# Fitting a two-helix minibinder to GrpE

A lone tyrosine stands out among the leucines, isoleucines and valines of this site on GrpE, a bacterial co-chaperone. It lies on a strand beside a long, largely nonpolar helical surface, which has charged residues along its borders and a short loop at one end. The binder is a 75-residue minibinder with two helices.

Target sequence: MDDRQDKQPTARDDAPEAAAPASDEQVAELRKLAAGYKEQADRNWQQFLHAAADLENYKKQAARLREDAVQRTRQSLLAVILDVVDDLERALEHSPTTDPDQIVAGILMSHRKIVDVLASLGVRPMNTKGQMFDPRYHEAVDVVSHTEHGVEPGTIVEELRRGYFMNGDVLRHARVRVAK

Starting binder: SEERRRRLEIIIAHADFIIDLLETLLLALKKELKKNDDDDDPEVKEFKKLYKEIQVIHEFVEELREKAEELLAKA

This is the structural model for those sequences.
């Protein structure tokens, strides 16, 4: 009968039911799993850093290739333009002695070079004379009598300055004389 | 002489056509530069160089035209 001590069941067997602490085996398994996830995250981060560096290198290379291409285009255009200017300067230097037919032939060659340069930029001249005036494409700077010119009112009778399209859009309006 | 005057008139007309070409190219370049104003873009840098180079050539052709006009006035 001397079992003594605590004749009351310890009322404290009713301590809150906290989750039992994980066993040493459960803690070891969770640590192994966490280390595996950490290794995977580290590998993924290193792959990301490598891809980011590759992207930067590709962007730099693409920029250099673009710059080189534009520079070559600039040099080619300047070469043609300077050729045309040299032809003009040569014609001026030889004007006292040059056959007029030879001067006209040189001008026709320079004209073709000019047309080719404009075309390489997608620039095309407007077809203007004889067309109806349209403020989307033309700027009227002068008006004349339609009856004196034998045309309908609104007809373009003269192109005073050539208009141009660039890739289908208006680059420069034609300046025209319109019958009214 | 009459033939010399005619030659100079042809040369002046051609100079005017070249001037019109150069002004048209300047307009085209200005329009392209309005599309992209990033001064660090290599393409923008090259187009700005070309614009200035064409301006210099334009001034030179204007001078050649003026010389031809002076010669025409003396003919």
């Amino acid at each position: 009968m001397d079992d003594r001590q605590d004749k009351q069941p310890t009322a404290r067997d009713d301590a809150p039911e906290a989750a039992a602490p994980a066993s040493d085996e459960q803690v070891a398994e969770l640590r192994k799993l966490a280390a595996g996830y950490k290794e995977q995250a580290d590998r993924n981060w290193q792959q990301f850093l490598h891809a980011a560096a590759d992207l930067e290198n590709y962007k730099k290379q693409a920029a250099r290739l673009r710059e080189d291409a534009v520079q070559r285009t600039r040099q080619s255009l300047l070469a043609v333009i300077l050729d045309v200017v040299d032809d003009l300067e040569r014609a001026l230097e030889h004007s006292p002695t040059t056959d007029p037919d030879q001067i006209v032939a040189g001008i026709l060659m320079s004209h073709r070079k000019i047309v080719d340069v404009l075309a390489s930029l997608g620039v095309r001249p407007m077809n203007t004379k004889g067309q109806m005036f349209d403020p989307r494409y033309h700027e009227a700077v002068d008006v004349v009598s339609h009856t004196e010119h034998g045309v309908e009112p609104g007809t373009i009778v003269e192109e005073l300055r050539r208009g141009y399209f660039m890739n289908g859009d208006v680059l420069r309006h034609a300046r025209v004389r319109v019958a009214k | 002489s009459e033939e010399r005057r005619r030659r100079l008139e042809i040369i002046i007309a051609h100079a005017d056509f070249i001037i019109d070409l150069l002004e048209t190219l300047l307009l085209a370049l200005k329009k392209e530069l309005k599309k992209n104003d990033d001064d660090d873009d290599p393409e923008v840098k090259e187009f700005k160089k070309l614009y200035k180079e064409i301006q210099v050539i334009h001034e030179f052709v204007e001078e050649l035209r003026e010389k031809a006009e002076e010669l025409l006035a003396k003919a």

The binder's first helix runs from the target's S95–D99 loop, past L88 and I114, to that tyrosine, Y164. Its second helix returns along the target's V70, R74, I81 and V85. Nothing here is measured: every structure and outcome comes from a computational prediction. Each trial mutates the best design so far and is compared with it.

## Trial 1: L25Y

L25Y, in the binder's first helix, is predicted to destabilize the complex. The original leucine nestles among the target's I81, V117, L118 and L121. The variant yields no reliable binding geometry, so its contacts are unknown, but a rigid ring with a polar tip is plausibly a poor match for this aliphatic cluster. L25 stays.

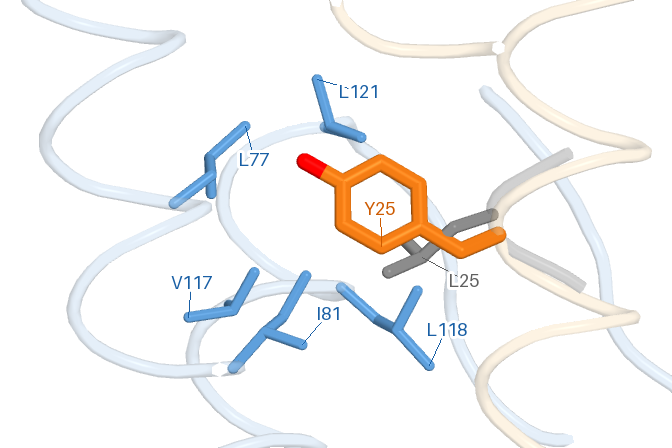
L25Y beside target residues I81, V117, L118 and L121, with the old side chain in gray, the new one in orange and the target's residues in blue. The close-ups each come from a single predicted structure, whose polar contacts are dashed; the description keeps to bonds found in a majority of the models.

## Trial 2: L27F, E43R and L50I

The combination of L27F, E43R and L50I is far inferior by the score. In the starting binder, L27 of the first helix rests on the target's L171 and R172, while in the second helix E43 meets target V70 and L50 meets target R74 and L78.

The mutations add bulk, reverse a charge and move a side-chain branch, all at once. The model cannot place the variant with confidence, and no single change can be blamed. All three are dropped.

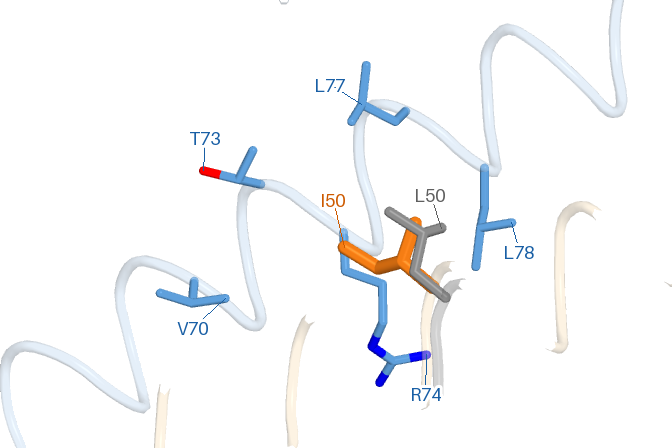
L50I near target residues R74, L77 and L78, with the variant laid onto the earlier design's pose.

## Trial 3: F17Y

With F17Y in the first helix, the design is inferior by the score. The phenylalanine lies against the target's H111, and tyrosine adds only a hydroxyl. That group may lack room or a hydrogen-bond partner, although the variant's placement is too uncertain to tell. The binder keeps F17.

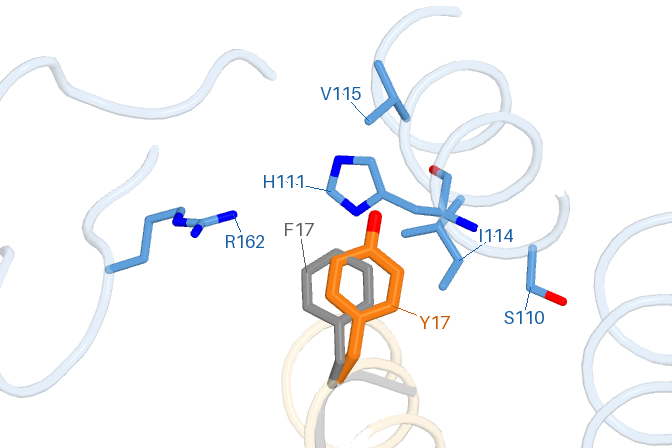
F17Y near target residues S110, H111 and I114, with the variant superimposed on the earlier design's pose.

## Trial 4: R7N, H14R and L25A

Together, R7N, H14R and L25A are predicted to destabilize the complex. All lie in the first helix. Binder R7 donates hydrogen bonds to the backbone of target S95, P96 and T98, while binder H14 touches target L88 and I107 and hydrogen-bonds to S110.

No dependable arrangement emerges for the variant. Alanine at position 25 probably leaves a gap in the cluster that leucine fills, but the three effects cannot be separated. The starting design remains the best so far.

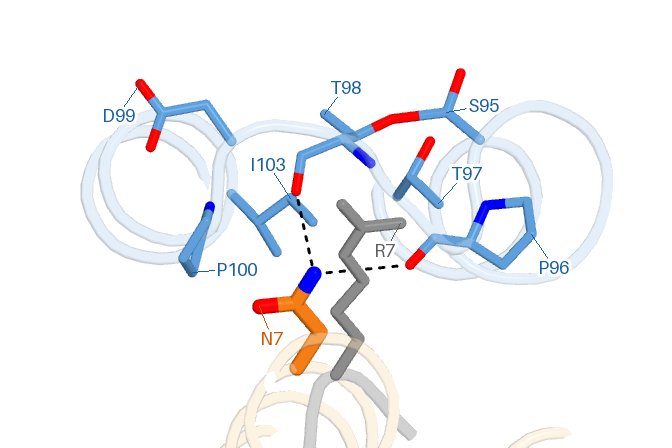
R7N beside the target's S95, P96, T98, P100 and I103.

## Trial 5: H14K

On its own, H14K is far inferior by the score. A flexible, charged chain replaces the compact ring that sits against the target's L88 and I107. Losing the histidine's hydrogen bond to target S110 may matter in this particular design, though the model offers no trustworthy complex in which to check. The mutation is set aside.

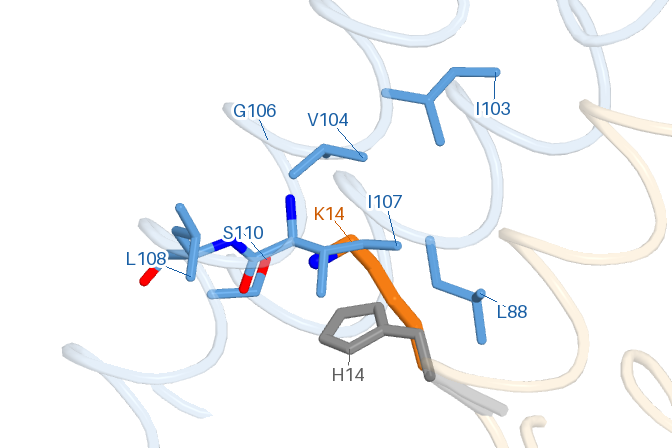
H14K near target residues L88, I107 and S110, with the variant overlaid on the earlier design's pose.

## Trial 6: R4E and T24V

R4E and T24V, both in the first helix, are predicted to stabilize the complex greatly. Binder R4 only grazes the target's P96, whereas E4 settles against it. Binder T24 touches target Y164, and V24 keeps that contact while also reaching L118.

Valine has nearly the shape of threonine, with a methyl in place of the hydroxyl, which should suit a spot between an aromatic ring and a leucine. Elsewhere, binder R7 gains hydrogen bonds to the backbone of target A91 and H94, and binder E3 leaves target P100. The credit belongs to the pair, and both mutations are carried forward.

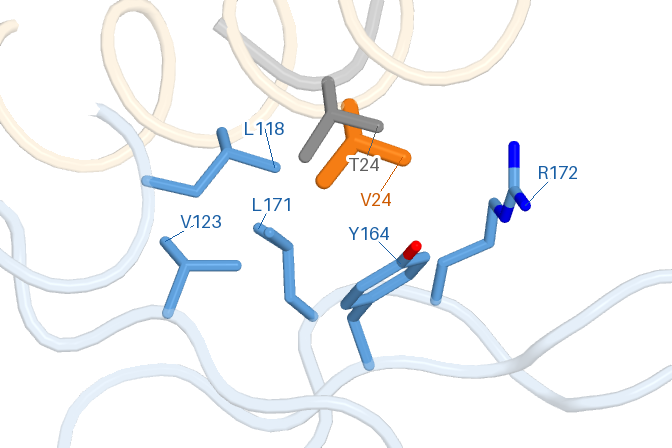
T24V among target residues L118, V123 and Y164.

## Trial 7: E32K

E32K, at the far end of the first helix, is superior by the score. The glutamate touches the target's M166, and the lysine touches both M166 and L121. Its longer hydrocarbon stem can probably cover this nonpolar edge while leaving the charge in water. Binder I10 loses contact with target V104, but K32 joins the best design so far.

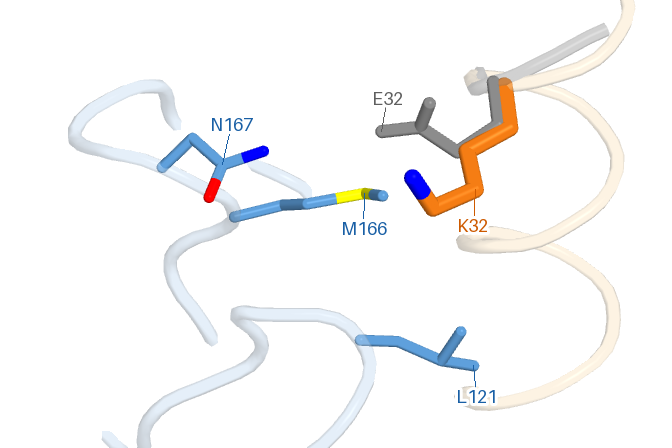
E32K next to target residues L121 and M166.

## Trial 8: L27E and L50I

Pairing L27E with L50I is predicted to destabilize the complex. Binder L27 lies against target L171 and R172, but E27 retains only L171 and forms no salt bridge with the arginine. Binder L50 now spans target R74, L77 and L78, whereas I50 reaches only R74.

Other contacts shift too, with binder L25 trading target V117 for L77 and binder K32 leaving target L121. Both mutated positions lose nonpolar contact, so either could be responsible. Neither mutation is kept.

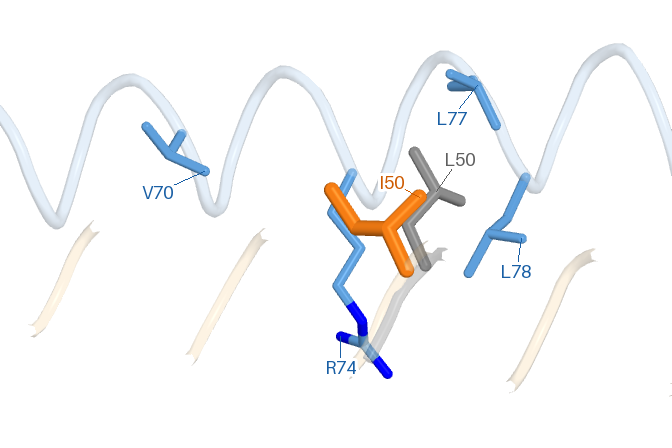
L50I beside target residues R74, L77 and L78.

## Trial 9: L50V

The single mutation L50V is inferior by the score. Like isoleucine, valine keeps contact with the target's R74 and loses L77 and L78. Binder I54 picks up target L78, evidently without making up the difference.

Valine and isoleucine both branch close to the backbone, while leucine branches one carbon farther out. The shared pattern suggests that this position needs bulk at leucine's reach, and that hydrophobicity alone is insufficient. L50 is retained.

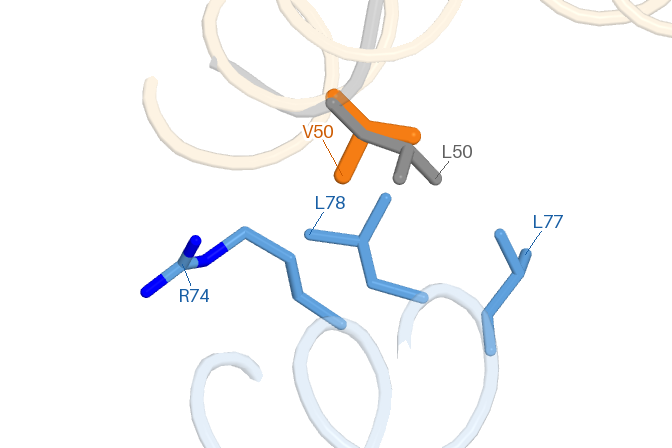
L50V facing the target's R74, L77 and L78.

## Trial 10: F60Y

F60Y, in the second helix, leaves the score essentially unchanged. Either ring lies on the target's V85 and E89, and the tyrosine adds a hydrogen bond to E89, while binder V61 loses touch with target V85. A hydrogen bond that replaces bonds to water often brings little net gain, which may be the case here. The design continues with F60.

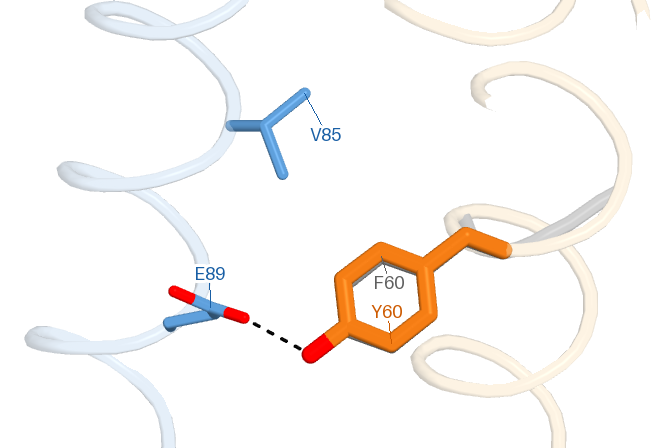
F60Y against target residues V85 and E89.

## Trial 11: K31R

K31R, late in the first helix, is predicted to have no clear effect on the stability of the complex. The lysine touches target M166 and forms a salt bridge with D169. Arginine keeps M166 and gives up the bridge, instead contacting target L171 and hydrogen-bonding to the backbone of V170. The exchange appears roughly even, and K31 stays.

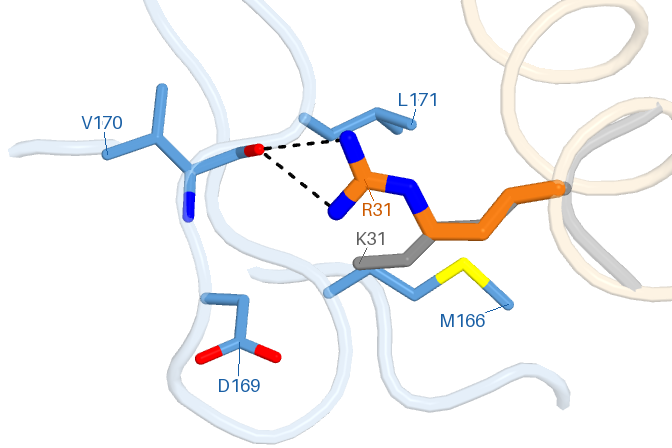
R31, introduced by K31R, near target residues M166, D169, V170 and L171.

## Trial 12: L27E and D41E

The design carrying L27E and D41E is inferior by the score. In the loop between the binder's helices, either acid at position 41 forms a salt bridge with target R66. At position 27, glutamate again keeps target L171 and loses R172.

That repeated loss makes L27E the likelier cause, although it is never tested alone and binder E46 also loses some contact with target R74. An arginine's stem is a nonpolar surface, which leucine seems to use better than an opposite charge does. Both mutations are discarded.

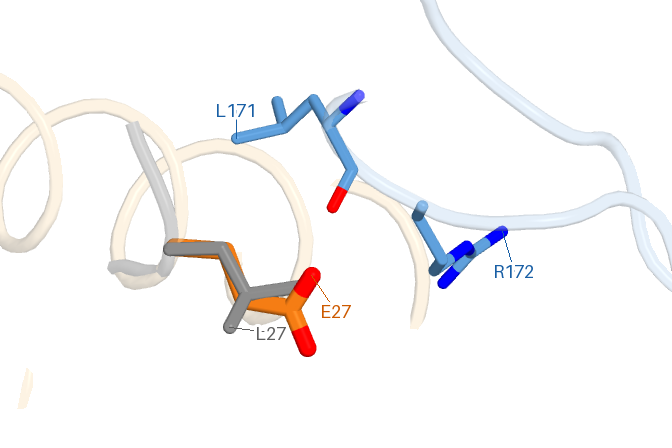
L27E alongside target residues L171 and R172.

## Trial 13: R7Y and D41Q

By the score, R7Y with D41Q is about level with the best design so far. Binder R7 hydrogen-bonds to the backbone of target A91 and H94 and touches P96 and I103. Y7 preserves the A91 bond and rests on A91 and I103. In the binder's loop, Q41 gives up the salt bridge and hardly meets target R66.

Unless the effects cancel, neither the positive charge at position 7 nor that salt bridge is essential. The design is left as it was.

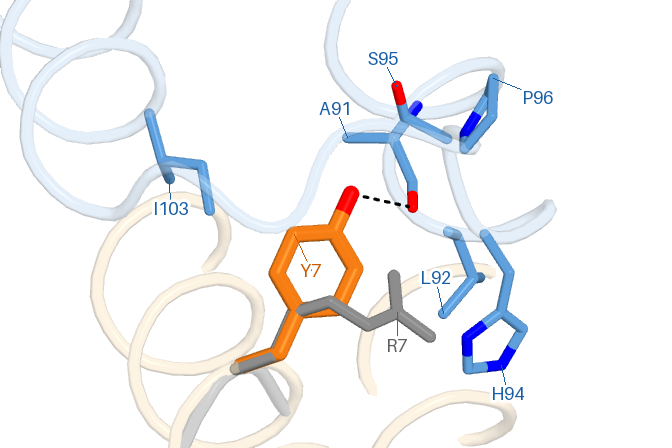
R7Y near the target's A91, H94, P96 and I103.

## Trial 14: E3R, R7N and H14K

E3R, R7N and H14K, all in the first helix, are together predicted to stabilize the complex. Binder E3 has no lasting contact, but R3 lies against target T97 and hydrogen-bonds to its backbone. N7 replaces the arginine's bonds to target A91 and H94 with bonds to the backbone of S95 and T98, and touches S95, P100 and I103. Binder R6 and I10 also gain target P100, and binder L8 gains target S95. A shorter residue at position 7 may let the helix sit closer to the loop.

K14 touches target L88 and I107, just as H14 does. The histidine's bond to target S110 is already absent at this stage, which may make it cheaper to replace than in trial 5. R7N also appeared in an inferior design in trial 4, so context evidently matters. All three mutations are carried forward, with none singled out as the cause.

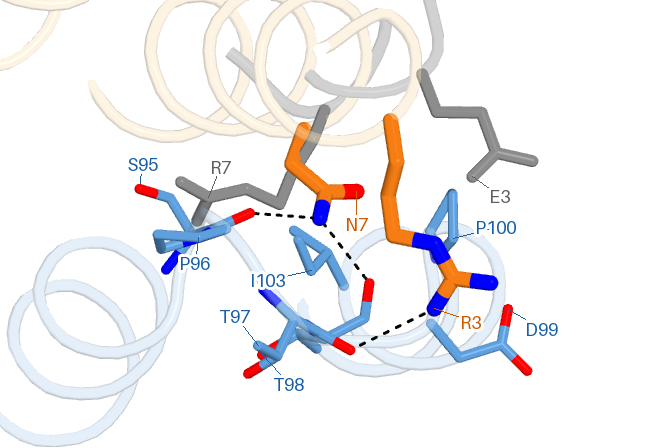
R7N and E3R beside target residues S95, T97, T98, P100 and I103.

## Trial 15: K49Y, I54L and I57E

Combining K49Y, I54L and I57E in the second helix is predicted to destabilize the complex. Y49 keeps contact with target R74 while removing the lysine's nearby like charge, and L54 touches target I81 as I54 does. Binder I57 covers target I81 and L82, but E57 holds only L82.

A carboxylate on this nonpolar surface is the most plausible liability, though the trial does not isolate it. The mutations are not adopted.

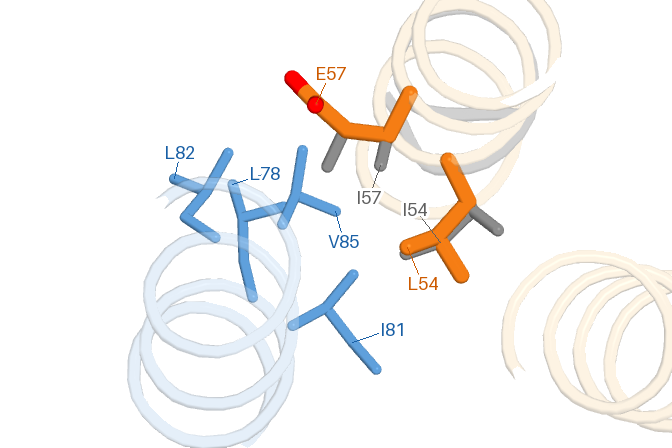
I57E and I54L near target residues L78, I81, L82 and V85.

## The final design

The best design overall comes from trial 14. It carries E3R, R4E, R7N, H14K, T24V and E32K, and is far superior to the start by the score, with a confidently predicted interface.

Final binder: SERERRNLEIIIAKADFIIDLLEVLLLALKKKLKKNDDDDDPEVKEFKKLYKEIQVIHEFVEELREKAEELLAKA

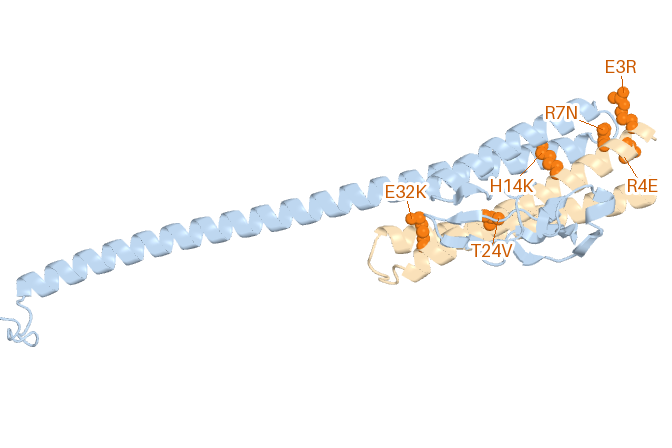
The whole final complex, with the target in pale blue, the binder in pale orange and the side chains that differ from the start as orange spheres.

## What GrpE wants from a binder

The predictions favor a well-fitted nonpolar core. That means leucine at binder position 25 against target I81, V117 and L118, leucine at 50 reaching target L78, and phenylalanine at 17 on target H111. The best design also has V24 against target Y164, L27 on target L171 and R172, and I57 over target I81 and L82, although these are only tested in combinations. Binder I11, I18, L21 and L64 extend this surface and are never varied.

At the edges, the predictions favor lysine over glutamate at binder position 32, beside target L121 and M166. Near the target's loop they favor R3 and N7 as hydrogen-bond donors to the backbone, in a design that also has E4 and K14. Binder position 31 accepts lysine or arginine, and position 60 accepts either phenylalanine or tyrosine.

The changes to avoid, on these predictions, are tyrosine at binder positions 17 and 25, branching close to the backbone at 50, and probably acids at 27 and 57. Lysine at 14 calls for caution, since it is part of the best design yet is strongly disfavored when placed alone in the starting one.